Mutations in a minibinder designed against an Aromatoleum RelE/ParE family toxin

The target was a type II toxin-antitoxin system RelE/ParE family toxin from Aromatoleum.

Target sequence: MTPTQRASVAATPHFAACLEEAKAFFVEQDETTADERFRVLRAELREMTETLGWAPAGGRPARFFAGRSVQARIRARKVQALADEAGLPHLREYVLKNHVVLYANSSDRVVLLAIRHQRQLSYVI

Starting binder sequence: MDENMTFLEKLKVYIKENGVSSEQLKAVIFEYGNEISEKQKDLSASEAQEAFIKEALEKLKANQ

In silico complex, binder last:
Amino acid sequence: MTPTQRASVAATPHFAACLEEAKAFFVEQDETTADERFRVLRAELREMTETLGWAPAGGRPARFFAGRSVQARIRARKVQALADEAGLPHLREYVLKNHVVLYANSSDRVVLLAIRHQRQLSYVI
Amino acid sequence: MDENMTFLEKLKVYIKENGVSSEQLKAVIFEYGNEISEKQKDLSASEAQEAFIKEALEKLKANQ
């Protein structure tokens, strides 16, 4: 069977902003390697986007930091409610080498919401 | 399996080790992925991805 079905994959403006912050972080750490590190990250995101097209459920269910912060719980509920209203009932994380991508999906749609470094405790939302 | 491997890298290893059709496994993942994913929500990211792929392989073999 040739796979002709694919989920659409789109990014929010917030995801784009998170990605620019990741680039800025690379520059802050080491300006001489930042462009290379960002190119590698973009290649990982391109591969992830292709993979999510045929495996929208390939990420794990998202884990929000319940019981640790009232603000974190409020943000998690807001994100889940927006995803539900958009017809995107699954909130998931896709794990990269050094980053984690938060996304929402249905059976045929994927929307990238945020990206964080693995050492960060939470997404900026 | 290496914790730093991506989902796709792990999938390629399991396809080779099990001698299955990449396209058939991808079709199973597309159709059953949400169901399979819910079984792994309490696992670490690495454990969840490996369990996901193994369950997809079991689904594929059961359908053959």

All structures and effects described here came from computational prediction, with nothing measured in a laboratory.

The first variant placed aspartate at the binder's Glu38, a second-helix residue that grazed the target's His90 and Arg92. Predicted affinity increased, and this became the current lead. Asp38 made the same light contacts, which left the gain unexplained, although a shorter side chain may hold its negative charge near the arginine with less flexibility.

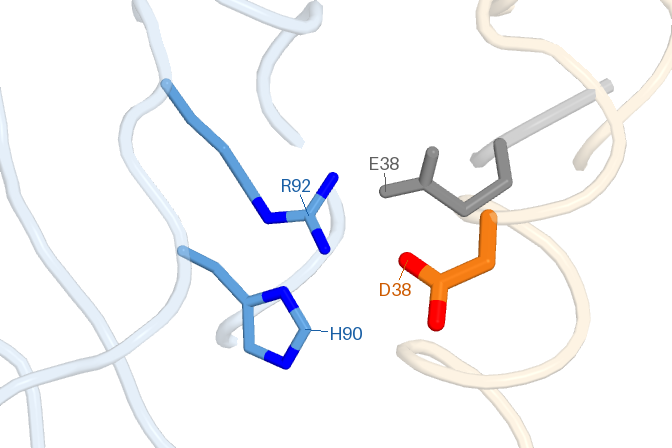
Aspartate in place of Glu38 beside target His90 and Arg92, with the old side chain gray, the new one orange and target residues blue. Here and below, any dashes link polar atoms that lie close in one sampled model; the text counts only contacts that most of the models share.

Two third-helix mutations followed: proline in place of Ala45, which lay against target Arg60, and arginine in place of Lys61, which had no consistent partner. Predicted affinity was essentially unchanged, and neither was kept. Pro45 still met Arg60, and Arg61 stayed off the interface.

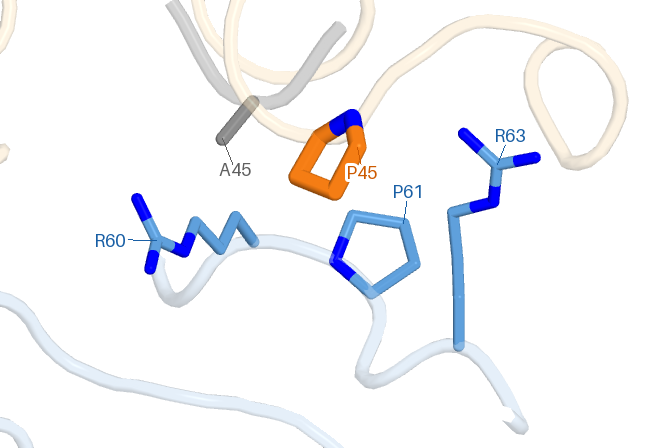
Proline in place of Ala45, with target Arg60, Pro61 and Arg63.

The next variant had tyrosine in place of Phe52, whose ring rested on target Ala57 from the third helix. Predicted affinity decreased sharply, and the mutation was dropped. No reliable binding arrangement emerged, possibly because the added hydroxyl was hard to accommodate against a small nonpolar side chain.

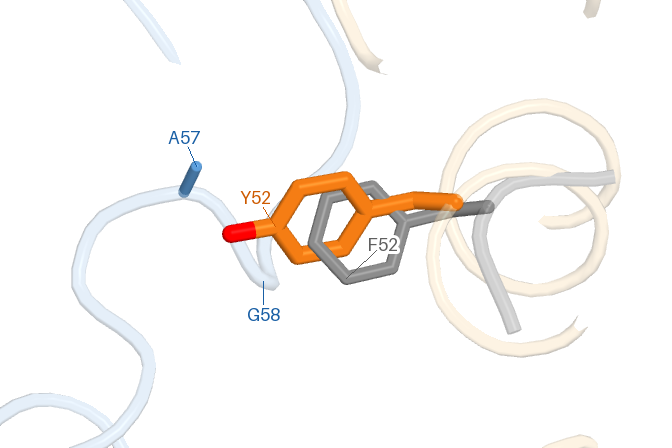
Tyrosine in place of Phe52, overlaid on the earlier pose, with target Ala57 and Gly58.

Tyrosine in place of Leu11 was combined with methionine in place of Gln40. Leu11, in the first helix, touched target Trp54, while Gln40 had no regular contact. A large increase in predicted affinity made this the current lead. Tyr11 lay against Trp54, the binder's Leu8 lost its contact with that residue, and Met40 brushed target Arg63. An aromatic partner may suit the broad tryptophan ring, but the two contributions could not be separated.

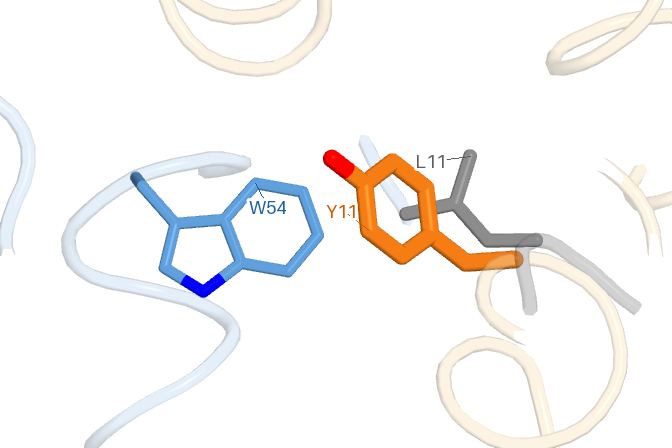
Tyrosine in place of Leu11, with target Trp54.

Another variant carried aspartate in place of Glu23, threonine in place of Phe30 and methionine in place of Ala45. Glu23 had skimmed target Thr2 and Ala45 had met target Arg60, whereas Phe30, in the second helix, touched the target's Gln5, Arg6, Ala7, Trp54, Pro56 and Asp108. Predicted affinity decreased greatly, and all were discarded. The binder could not be placed with confidence. Losing the well-surrounded phenyl ring was a likely cause, though it was not tested alone.

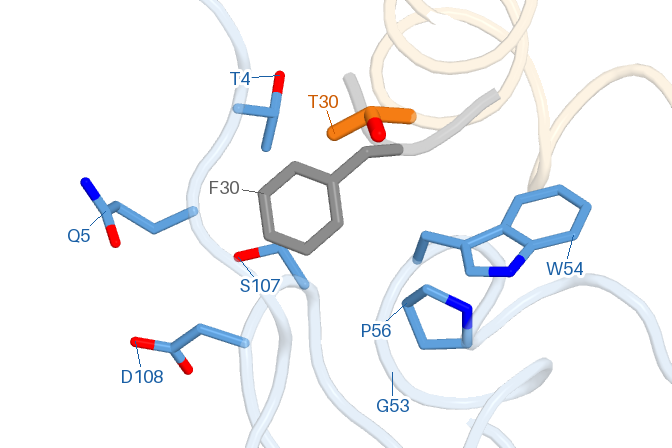
Threonine in place of Phe30, with target residues including Gln5, Trp54, Pro56 and Asp108.

Tyrosine in place of Phe52, still a neighbor of target Ala57, was then tested on the current lead containing Tyr11 and Met40. Predicted affinity decreased, so phenylalanine stayed. Tyr52 touched target Ala57 and Gly58, and new hydrogen bonds joined binder Thr6 to target Glu47 and binder Ser37 to the Ala57 backbone. However, the binder's Phe7 lost its contacts with target Ala55, Gly58 and Tyr94, suggesting that the hydroxyl disturbed nearby packing.

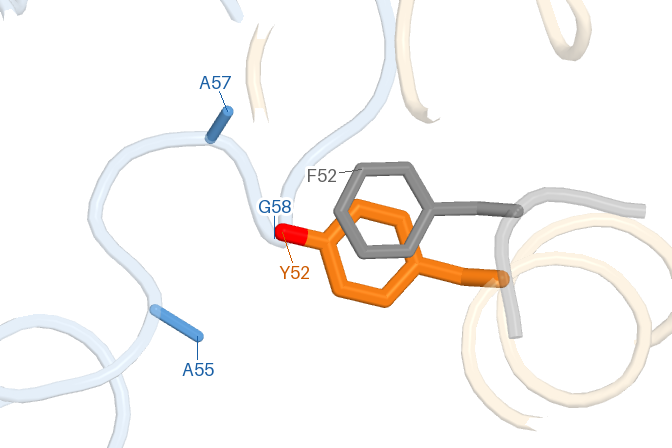
Tyrosine in place of Phe52, with target Ala55, Ala57 and Gly58.

Phenylalanine in place of Asn4 came together with tryptophan in place of Phe52. Asn4, in a loop, made a backbone hydrogen bond with target Lys97, and Phe52 sat against target Ala57. The decrease in predicted affinity was large, and the pair was set aside. With no dependable model of the complex, crowding by either larger side chain was only a possible explanation.

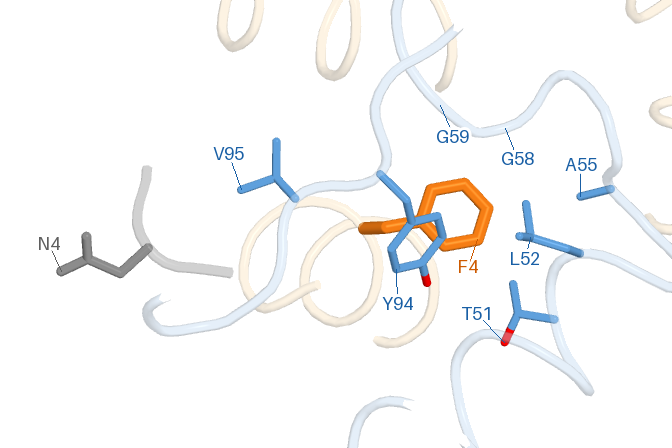
Phenylalanine in place of Asn4, overlaid on the earlier pose, with target residues including Thr51, Leu52, Tyr94 and Val95.

A single mutation put aspartate in place of Tyr11, which lay against target Trp54. Predicted affinity decreased steeply, and tyrosine was retained. The variant had no well-defined binding position. A short, charged side chain would cover little of the tryptophan and be costly to bury, whereas both leucine and tyrosine had offered it a nonpolar surface.

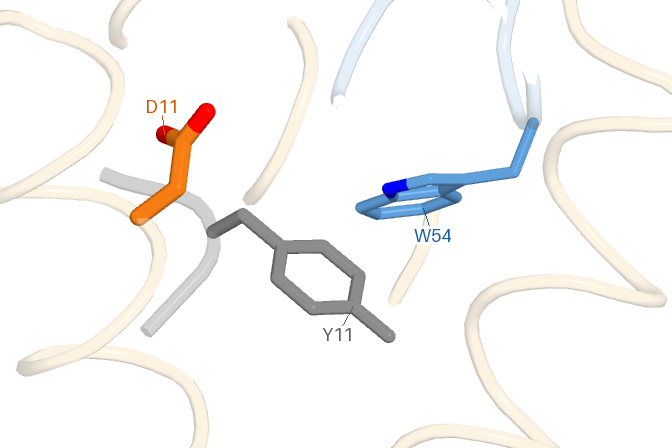
Aspartate in place of Tyr11, with target Trp54.

The following variant had lysine in place of Leu8, leucine in place of Tyr11 and glycine in place of Phe30. On the target, these had touched Glu47, Trp54 and the patch around Trp54 and Pro56, respectively. Predicted affinity decreased markedly, leaving the current lead in place. Lys8 and Leu11 kept those partners, but Gly30 only grazed Trp54. The binder shifted, and its Phe7 left target Trp54, Ala55 and Gly58. New interactions, including a salt bridge from binder Asp38 to target Arg92, apparently could not offset the combined loss of aromatic packing.

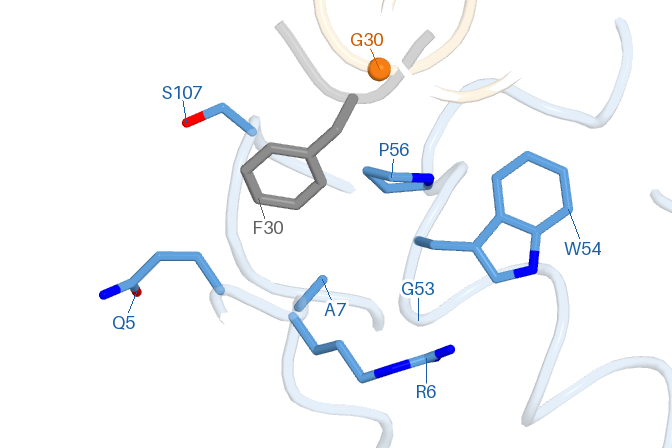
Glycine in place of Phe30, with target residues including Gln5, Arg6, Ala7, Trp54 and Pro56.

Isoleucine in place of Phe30 was paired with tryptophan in place of Met40, altering both the ring in that same patch and a light contact with target Arg63. Again there was a large decrease in predicted affinity, and neither was adopted. Ile30 reached only target Thr4 and Trp54, and Trp40 found no lasting partner. Binder Asn34 lost its contacts with target His90 and Asn105, and binder Lys41 its backbone hydrogen bond with Arg63. Hydrophobicity alone may be insufficient at position 30, although Trp40 could also have contributed.

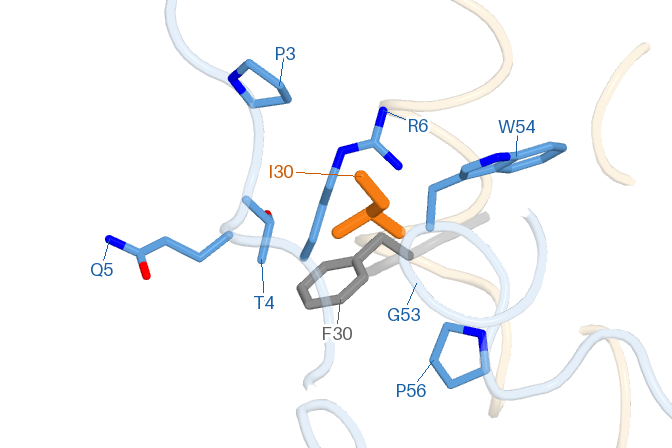
Isoleucine in place of Phe30, with target residues including Thr4, Gln5, Trp54 and Pro56.

Histidine was next introduced in place of Ser46, a third-helix residue with no stable target contact. Predicted affinity increased, and the variant became the current lead. His46 also lacked a partner, but binder Thr6 gained a hydrogen bond to target Glu47, and binder Ser37 settled against target Ala57 and bonded to its backbone. The effect may have been indirect. Those bonds were not a full explanation, since they had also appeared in a Tyr52 variant with lower predicted affinity.

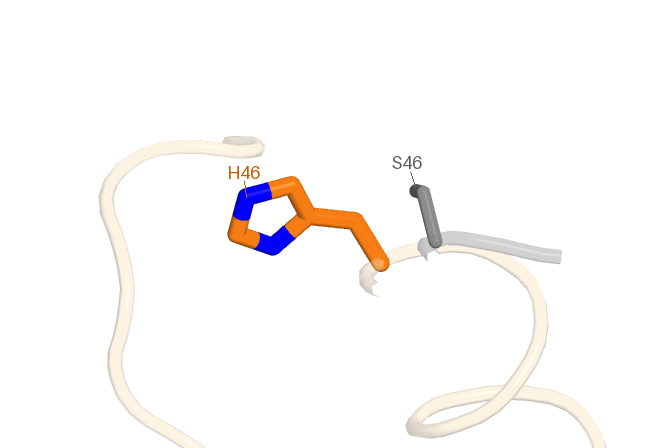
Histidine in place of Ser46, with no target residue close enough to be drawn.

Serine in place of Thr6, leucine in place of Tyr14 and alanine in place of Lys41 were tested together. The loop residues Thr6 and Lys41 had hydrogen-bonded to target Glu47 and touched target Pro61, respectively, while Tyr14 was off the interface. Predicted affinity increased, and all three entered the current lead. Ser6 and Ala41 preserved their predecessors' contacts, Leu14 made none, and binder Gln49 gained a hydrogen bond to the backbone of target Val95. Smaller side chains may have allowed a closer fit, but no single mutation could be credited.

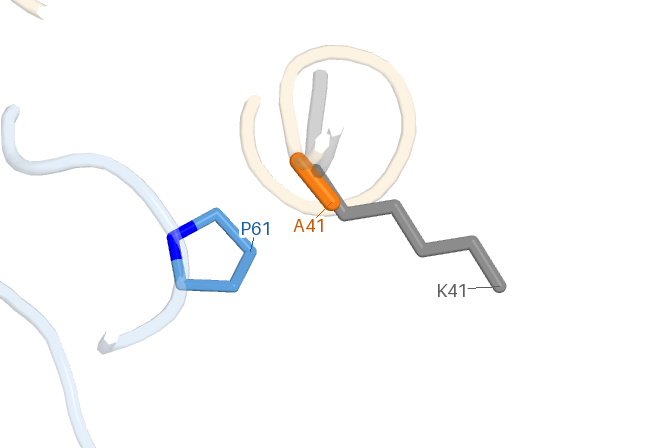
Alanine in place of Lys41, with target Pro61.

Methionine in place of Leu8, which touched target Glu47, was accompanied by histidine in place of Leu43, a loop residue making backbone hydrogen bonds with target Arg60 and Arg63. Predicted affinity held about level, and the current lead stood. Met8 additionally reached target Trp54, to no evident benefit. His43 kept the bonds, as might be expected of interactions made through the main chain.

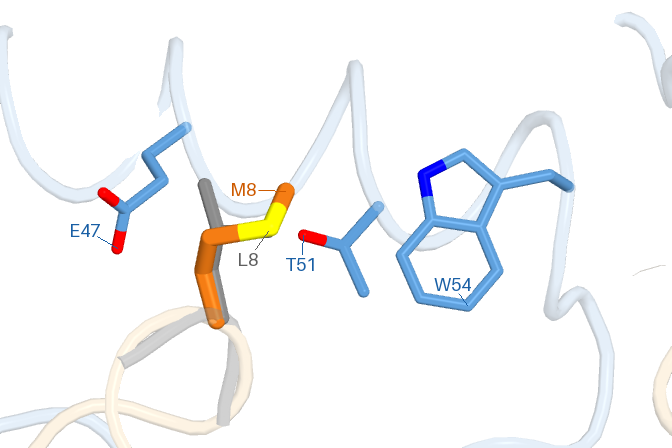
Methionine in place of Leu8, with target Glu47, Thr51 and Trp54.

Tyrosine in place of Phe52 was examined in this newer background, where the ring met both Ala57 and Gly58 of the target. Predicted affinity decreased, and the mutation was not taken forward. Tyr52 had the same partners, so the contacts did not account for the difference, though a poorly accommodated hydroxyl would fit all the Tyr52 variants.

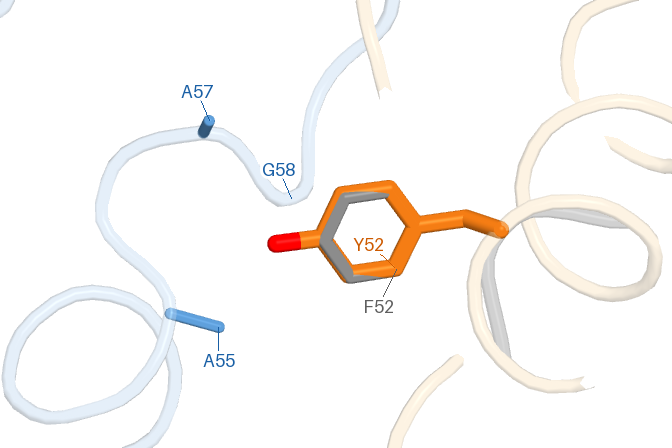
Tyrosine in place of Phe52, shown with target Ala55, Ala57 and Gly58.

A further variant had asparagine in place of Ala45, which by then touched target Val95, and lysine in place of Phe52, next to target Ala57 and Gly58. Predicted affinity decreased substantially, and both were rejected. No credible complex was obtained. Each mutation brought a polar group to a nonpolar contact, so either might have been responsible.

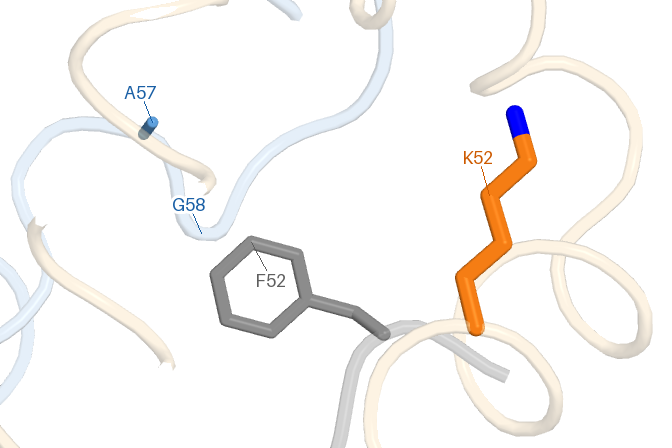
Lysine in place of Phe52, overlaid on the earlier pose, with target Ala57 and Gly58.

Aspartate was also put in place of Ser37. This second-helix serine nestled against target Ala57 and hydrogen-bonded to target Arg92 and the backbone of Ala57 and Gly59. The result was a large decrease in predicted affinity, and serine was kept. The binder's position became uncertain. Despite the nearby arginine, a larger carboxylate probably could not replace a compact hydroxyl that both donates and accepts hydrogen bonds.

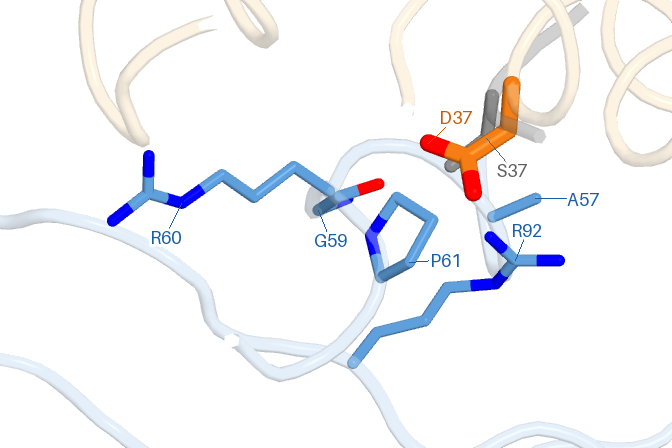
Aspartate in place of Ser37, overlaid on the earlier pose, with target Ala57, Gly59, Arg60, Pro61 and Arg92.

The best design overall carried Ser6, Tyr11, Leu14, Asp38, Met40, Ala41 and His46. Its interface was modelled with confidence, and its predicted affinity was far above that of the starting binder.

Final binder sequence: MDENMSFLEKYKVLIKENGVSSEQLKAVIFEYGNEISDKMADLSAHEAQEAFIKEALEKLKANQ

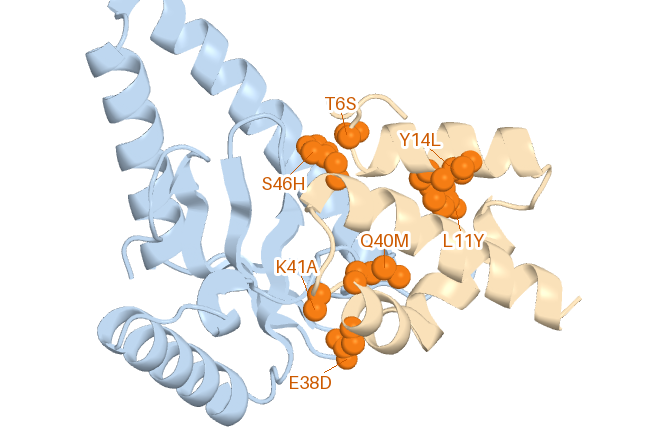
The final complex, with the target pale blue, the binder pale orange and side chains that differ from the start shown as orange spheres.

The predictions favored a binder that surrounded target Trp54 with nonpolar surface, supplied here by Phe7, Tyr11, Ile29, Phe30 and Lys26. Phenylalanine was preferred over tyrosine at binder position 52, against target Ala57 and Gly58, and every variant lacking Phe30 fared much worse, although each carried other mutations. Around target Arg92, the favored binder residues were polar: a small hydroxyl at 37, asparagine at 34, and aspartate at 38, which formed a salt bridge in the final model.

At the edges, binder Ser6 bonded to target Glu47, the backbone at binder position 43 held target Arg60 and Arg63, and binder Ala45, His46 and Gln49 met target Val95. Conservative or backbone-preserving changes at binder positions 8 and 43 were tolerated together. The predictions argued against aspartate at 11 or 37 and, less conclusively, against smaller side chains at 30 and bulkier or charged ones at 52.